# Interface review: a minibinder against a DinB-like protein

A histidine on a helix near the target's C-terminus is the landmark of this site, a meeting point for acidic, aromatic and aliphatic binder side chains. The target is a DinB-like domain-containing protein from Bacillaceae, and the minibinder has 94 residues.

Target sequence: MPITKEELLKHNRHVSLWVHSLNELSEEKWRKPIAENKWTVAEIISHLSAWDLYIIEHRLAIENEDFPISPIVEKFNTTAAEYARNHSKETILNEFAVNRQKLIECIENIDVQKLQTPFYRNLTILQYLGGFIEHDLHHQKQILDVI

Starting binder: MKPAIIHGFDDDDDDFVQFIVENNDGTVTTFSFVPKDEKEFEEAFNKVFEYAKKKSGDENFSKKDQLAYLLEIAEEQGNTKLYKRFLKLYEKAQ

Folding the sequences together gives this model.
């Protein structure tokens, strides 16, 4: 289903506010795996933050050229999880807030003429970014189920 | 039209997978799943494949051809876990 710029912005702003509310989580719950052998809340937030930054710097900053070669997903995700294990809740939540705000600003500044042009494999930029809504909601549900 | 994967493959045990089907009219339809095992992954792929086949209007719309394309995408995305899952399905396909 096509998503509007306004709907995409509304989603991203809501997620940012919700993640901010995790400041009130105890360290025990912040470091609690969502299930046996799964990421902790901290690792999930770091994962989302790392991908936001990657998308901004390597996909949104490169206009209409060949889509850059992706990192090896498993290694990228492992690095983000390791980062979370080595940094404070305050650091991780602040970085998420900065990165998601940059993404929101990128969306706000999308040129109207570019809204209907292919961005990735015939997807428009809104269709591409809209694909991450379900990813955000998936991880939000994982966290909400354990806190 | 061929299904494509944008992103959404998470770590080892809690896979988020997203399929994007490009319809003949240039619109896209997105399918998101969290398959808990290989059986659910295959069921998810089959659901998307049947949708794409119906939209193509081509009775010769080949599961093996779609999986070959998805293998290319998984490799391009550096997603070895997803690549292995599609490879298993590719090897089963006629």
């Amino acid at each position: 289903m096509p998503i509007t710029k306004e709907e995409l912005l509304k989603h991203n702003r809501h997620v940012s506010l919700w993640v901010h509310s995790l400041n009130e989580l105890s360290e025990e719950k912040w470091r609690k795996p969502i299930a046996e052998n799964k990421w902790t809340v901290a690792e999930i937030i770091s994962h989302l933050s790392a991908w936001d930054l990657y998308i901004i710097e390597h996909r949104l900053a490169i206009e209409n050229e060949d889509f850059p070669i992706s990192p090896i997903v498993e290694k990228f995700n492992t690095t983000a999880a390791e980062y979370a294990r080595n940094h404070s809740k305050e650091t991780i939540l602040n970085e998420f807030a900065v990165n998601r705000q940059k993404l929101i600003e990128c969306i706000e500044n999308i040129d109207v003429q570019k809204l209907q042009t292919p961005f990735y494999r015939n997807l428009t930029i809104l269709q591409y970014l809209g694909g991450f809504i379900e990813h955000d909601l998936h991880h939000q549900k994982q966290i909400l189920d354990v806190i | 039209m061929k299904p494509a994967i944008i992103h959404g493959f998470d770590d080892d045990d809690d896979d988020f997978v997203q399929f994007i089907v490009e319809n003949n009219d240039g619109t896209v339809t997105t399918f998101s799943f969290v398959p808990k095992d290989e059986k659910e992954f295959e069921e998810a792929f089959n659901k998307v494949f049947e949708y794409a086949k119906k939209k193509s209007g081509d009775e010769n719309f080949s599961k093996k051809d779609q999986l070959a394309y998805l293998l290319e995408i998984a490799e391009e995305q550096g997603n070895t876990k997803l690549y292995k899952r599609f490879l298993k399905l590719y090897e089963k396909a006629q």

That histidine is target H138. Every structure and outcome here comes from computation, with nothing measured at the bench. Each design makes substitutions in the current lead, initially the starting binder, and is compared with it.

## The H138 helix and the binder's strands

F16A shortens a binder loop residue that lies against target E134, H135 and H138. In terms of binding, it presumably makes the binder far inferior to the current lead. A16 reaches only H138, suggesting that this stretch of helix needs the broad cover of a ring.

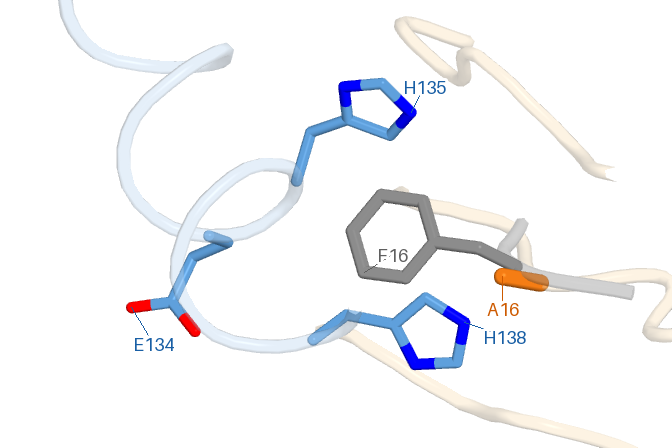
F16A beside target E134, H135 and H138, with the old side chain gray, the new one orange and target residues blue. Here and below, any dashes link polar atoms that lie close in one sampled model; the text follows the consensus of the predictions, so the two can differ.

H7N replaces a first-strand histidine resting on target F132. Predicted binding holds. N7 has no lasting contact, and binder G78 and T80 lose backbone hydrogen bonds, but binder F9 settles against F132 and may compensate.

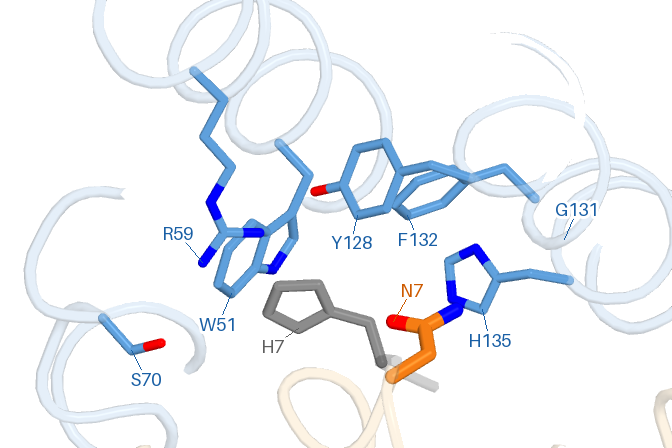
H7N with target residues including Y128, F132 and H135.

V28L enlarges a third-strand residue that touches target Q127. It leaves the modelled hold on the target looser. Leucine adds target L123, while binder T80 loses its backbone bond to target E74. H7N loses that bond harmlessly, so the contacts do not explain the decline.

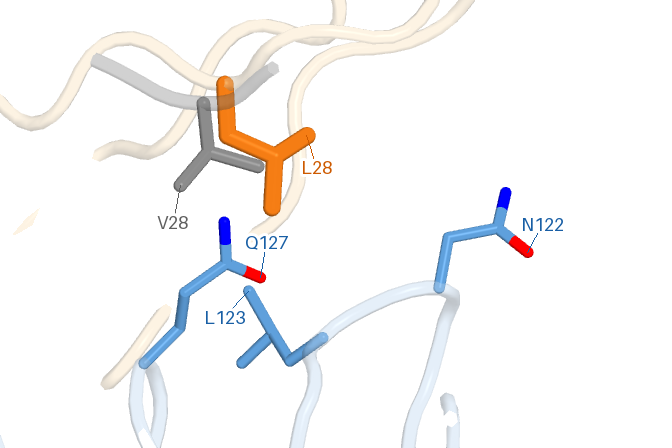
V28L near target N122, L123 and Q127.

## The acidic loop and the contacts near target V73 and Q127

D14S+T80E alters binder D14, which meets target H138 and hydrogen-bonds to Q142, and binder T80, which bonds to target E74 from the third helix. The pair is predicted to bind on par with the current lead. S14 hydrogen-bonds to H138, perhaps preserving the loop's anchor. E80 brings like charge near E74, possibly offset by binder F9 meeting target F132 and binder D13 bonding to the target's W39 backbone.

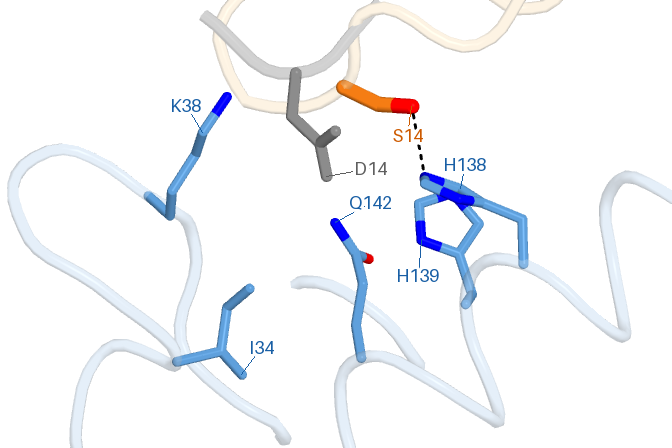
D14S with target K38, H138, H139 and Q142.

G78F adds a ring to a loop glycine whose backbone bonds to that of target V73. Computed binding is about unchanged. F78 lies against target I69, S70 and I72, but the V73 bond disappears, as do backbone bonds from binder T80 and K81 to target E74. The trade appears even.

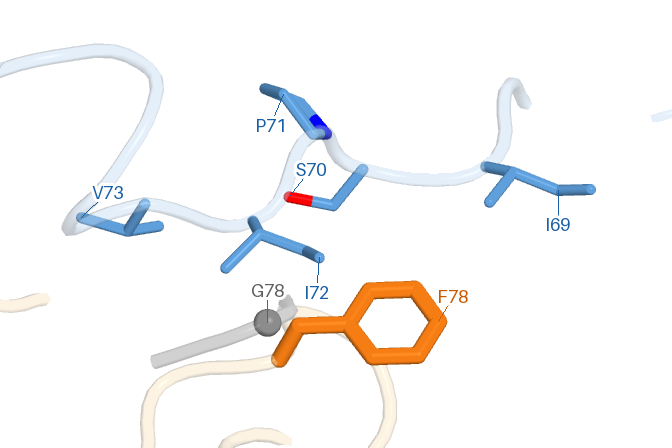
G78F beside target I69 through V73.

D14N+V28M changes the binder's contacts with target H138 and Q142, and with Q127, respectively. The expected grip is looser. N14 has no steady partner, while M28 spreads over target N122, L123 and Q127, and binder D13 gains a salt bridge to target K38. Either substitution could be responsible.

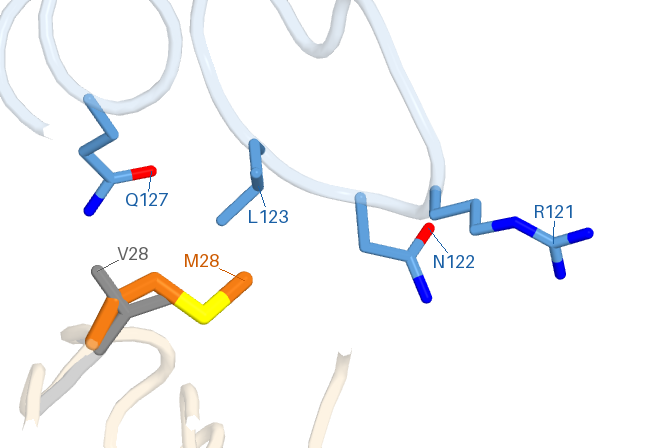
V28M near target R121, N122, L123 and Q127.

D14L+Q18K replaces the same aspartate along with a second-strand glutamine that touches target G131 and bonds to its backbone. The result is presumably a weaker binder than the current lead. L14 finds no stable contact and K18 only grazes target G131 and E134, so both lost polar anchors may matter.

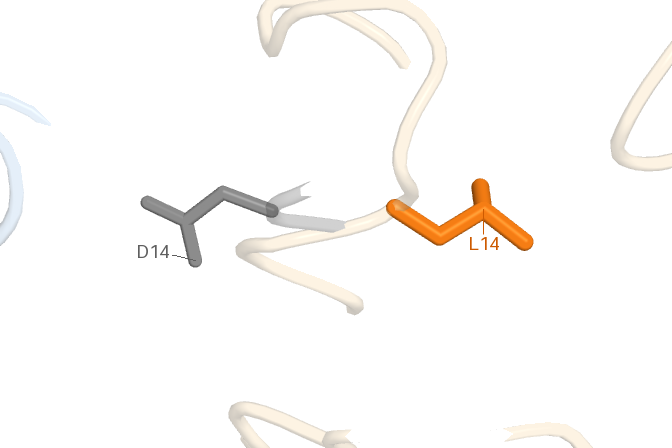
D14L with the old binder overlaid on the new pose and no target residue near enough to draw.

I6R+D14Q changes a first-strand contact with target L123 and, again, the partner of target H138 and Q142. Predicted binding worsens. R6 still lies on L123, whereas Q14 merely brushes target K38, and binder T80 loses its backbone bond. Position 14 is the likelier cause, though it is not isolated.

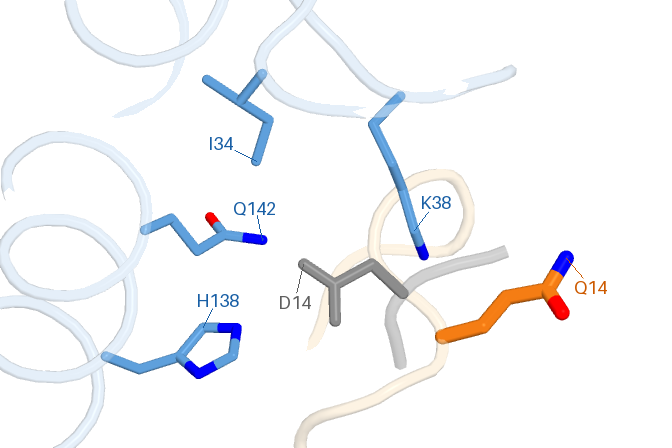
D14Q with target I34, K38, H138 and Q142.

D14K alone reverses the charge facing target H138 and Q142. It leaves the computed hold looser. Lysine keeps neither contact. Together, the variants suggest a need for a short, precisely placed hydrogen-bonding group, which aspartate and serine supply but even asparagine does not.

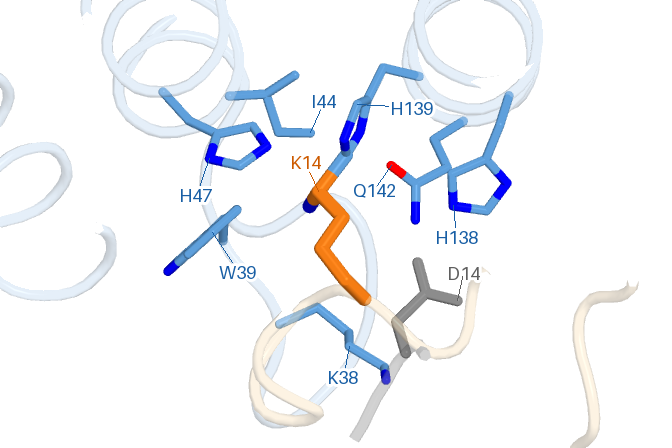
D14K among target residues including K38, H138, H139 and Q142.

V28I+K81R changes the valine on target Q127 and a third-helix lysine whose backbone bonds to target E74. Modelled binding matches the current lead. I28 touches target L123 and Q127, while binder R81 and T80 lose their backbone bonds. Since leucine reaches the same partners and fares worse, the strand may prefer beta-branched residues.

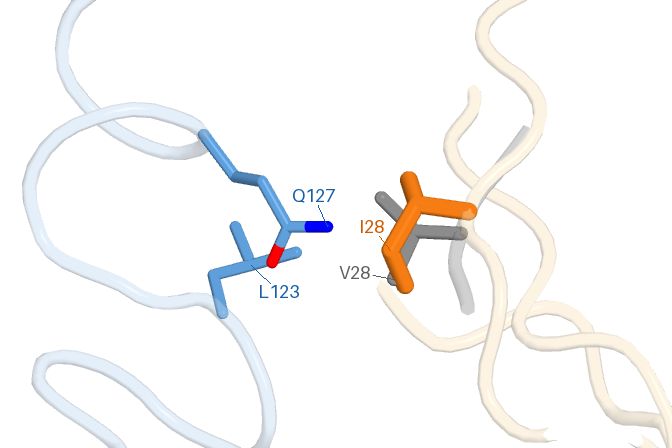
V28I beside target L123 and Q127.

H7N+F16W+N79D alters the residues lying on target F132, the E134/H135/H138 patch and V73, respectively. Predicted binding stays level. All those contacts persist, binder F9 joins in at F132, and binder Q18 bonds to E134, although D79 nears the like charge of target E74. Tryptophan seems an adequate substitute ring. The starting binder remains the current lead.

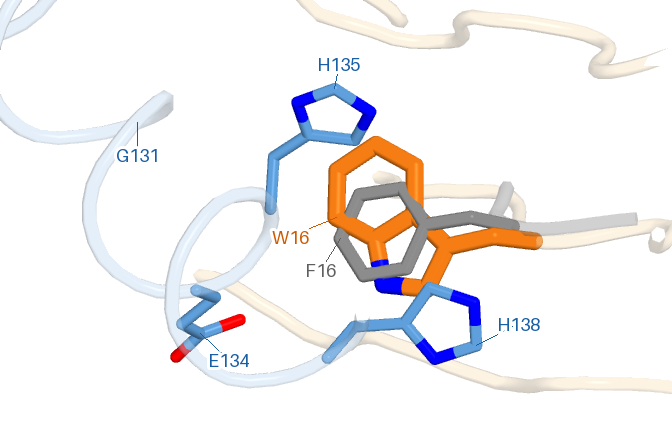
F16W against target G131, E134, H135 and H138.

D13Q+G78N+N79D changes an aspartate touching target K38 and the loop pair at target V73. The modelled hold is tighter, and this design becomes the current lead. Q13 adds hydrogen bonds to the target backbone at N37, K38 and W39. N78 keeps the V73 bond, bonds to the target's S70 backbone and lies along S70 to I72. D79 stays on V73, and binder F9 meets target F132. Amides pairing with exposed backbone plausibly help, but no substitution can be credited alone.

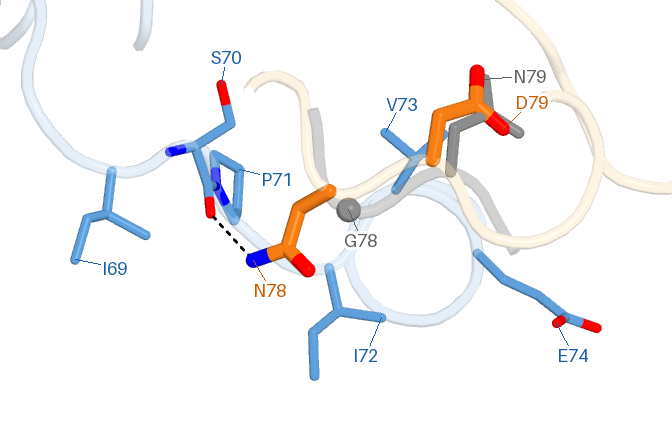
G78N+N79D alongside target I69 through E74.

## The strand face over target Q127 to H135

T30Y replaces a third-strand threonine with no regular target contact. It presumably makes binding superior to the current lead's, and is carried forward. Y30 hydrogen-bonds to the target's Q127 backbone and covers G130 and G131. These glycines leave the helix surface open to a flat ring, which apparently outweighs lost packing by binder D14 and I73.

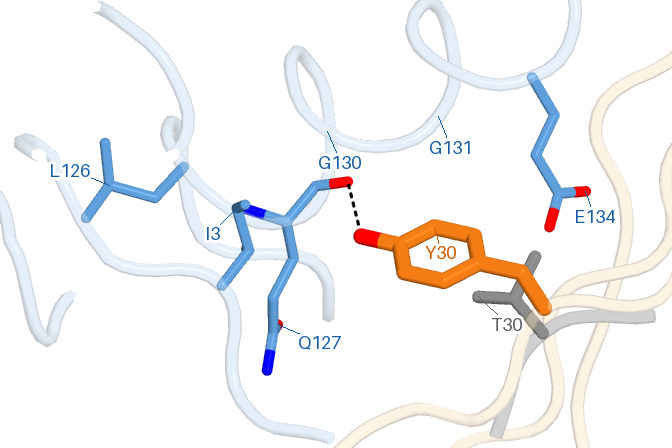
T30Y with target residues including Q127, G130 and G131.

H7F+F9M+E22K changes binder H7, now just grazing target Y128, F9 on target F132, and E22, hydrogen-bonded to target N122. Computed binding holds, and the current lead stays. F7 lacks a steady contact, M9 shifts to target H135, and K22 bonds to target Q127 and the N122 backbone. Gains and losses may cancel.

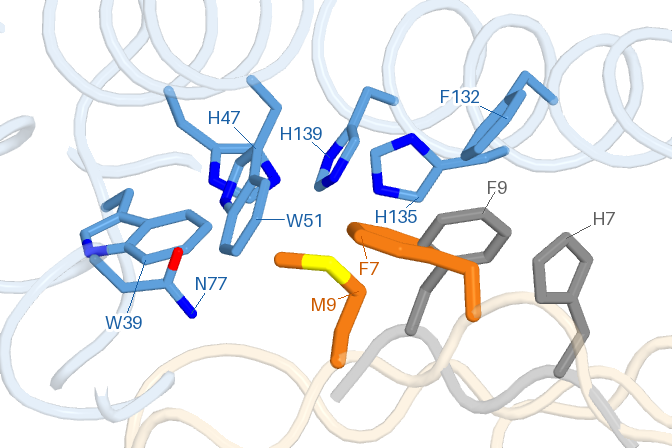
H7F+F9M with target residues including F132, H135 and H139.

G8A+S32P replaces a first-strand glycine without a target partner and a third-strand serine hydrogen-bonded to target E134. The predicted grip tightens, and both join the current lead. A8 still has no partner, and P32 rests on E134 without the bond. Binder I6 and H7 gain packing around target L123, while D10, D11 and Q13 each shed a contact. Both substitutions restrict the backbone, so a change in how the strands sit is a plausible explanation.

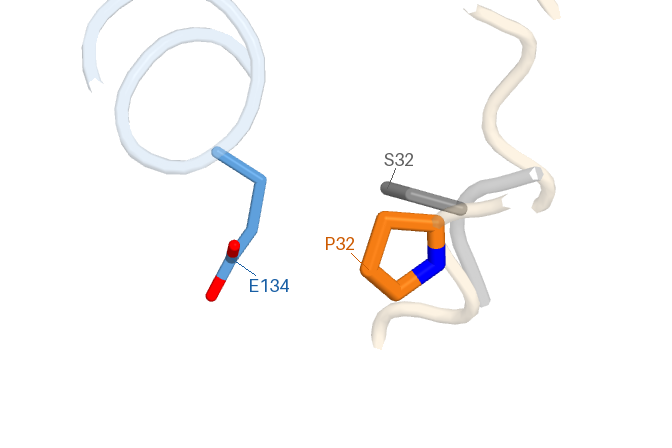
S32P beside target E134.

## The loop between target E74 and K38

D12L replaces a loop aspartate lying against target V73 and E74. Binding is expected to be inferior to the current lead's. L12 keeps only E74. Binder D11 and Q13 gain other contacts but lose hydrogen bonds to target N77 and T78, suggesting a less favorable seating of the loop.

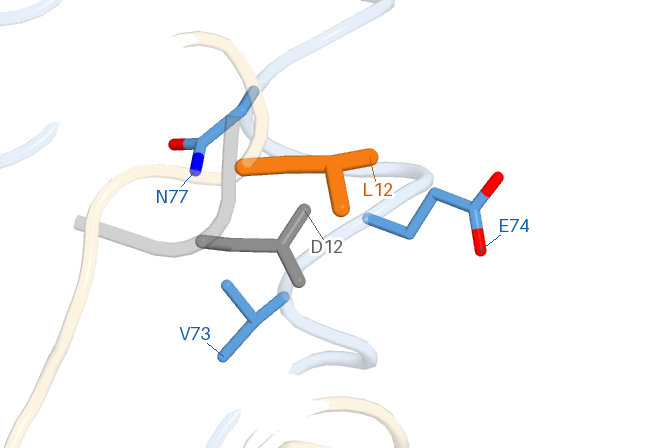
D12L near target V73, E74 and N77.

D15W+F16N+G26S changes a salt-bridge partner of target K38, the ring on the H138 helix, and a glycine whose backbone bonds to target Q127. Modelled binding worsens. W15 loses contact, N16 trades packing for a hydrogen bond to H138, and S26 keeps its bond. Loss of the ring is a likely contributor given F16A, though the effects are not separated.

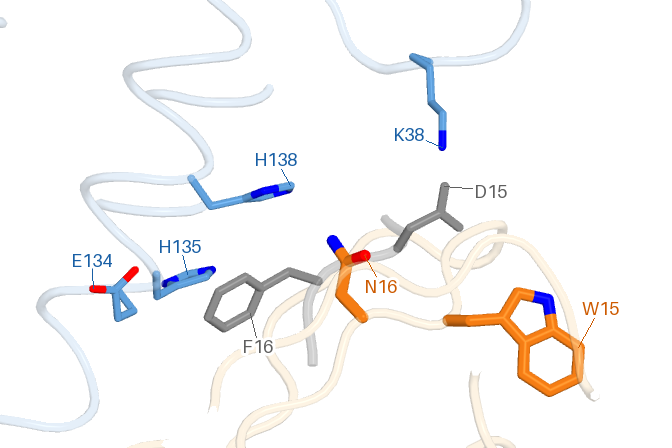
D15W+F16N with target K38, E134, H135 and H138.

## The whole interface

The best design carries G8A+D13Q+T30Y+S32P+G78N+N79D. It is predicted to bind far better than the starting binder, with a confidently modelled interface.

Final sequence: MKPAIIHAFDDDQDDFVQFIVENNDGTVTYFPFVPKDEKEFEEAFNKVFEYAKKKSGDENFSKKDQLAYLLEIAEEQNDTKLYKRFLKLYEKAQ

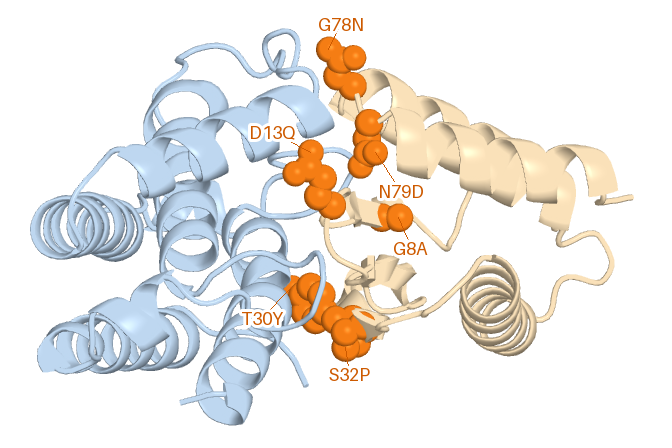
The final complex, with the target pale blue, the binder pale orange and side chains that differ from the start as orange spheres.

The predictions favor aromatic cover of the target's H138 helix: phenylalanine or possibly tryptophan at binder position 16, and tyrosine at 30 over target G130 and G131. They also favor a polar binder loop, with aspartate at 12, aspartate or perhaps serine at 14, D11 bonding to target H47, H135 and H139, and D15 pairing with target K38.

Around this core, the best model places binder amides Q13, Q18 and N78 against target backbone, I6 and I20 on target L123, and E72 and E76 against target R121. Binder position 28 appears to suit valine or isoleucine, and A8 and P32 are supported only as a pair.

The predictions argue against small residues at 16, leucine at 12 or 28, and replacements at 14 that abandon target H138, notably lysine. Touching more of the target does not by itself improve predicted binding.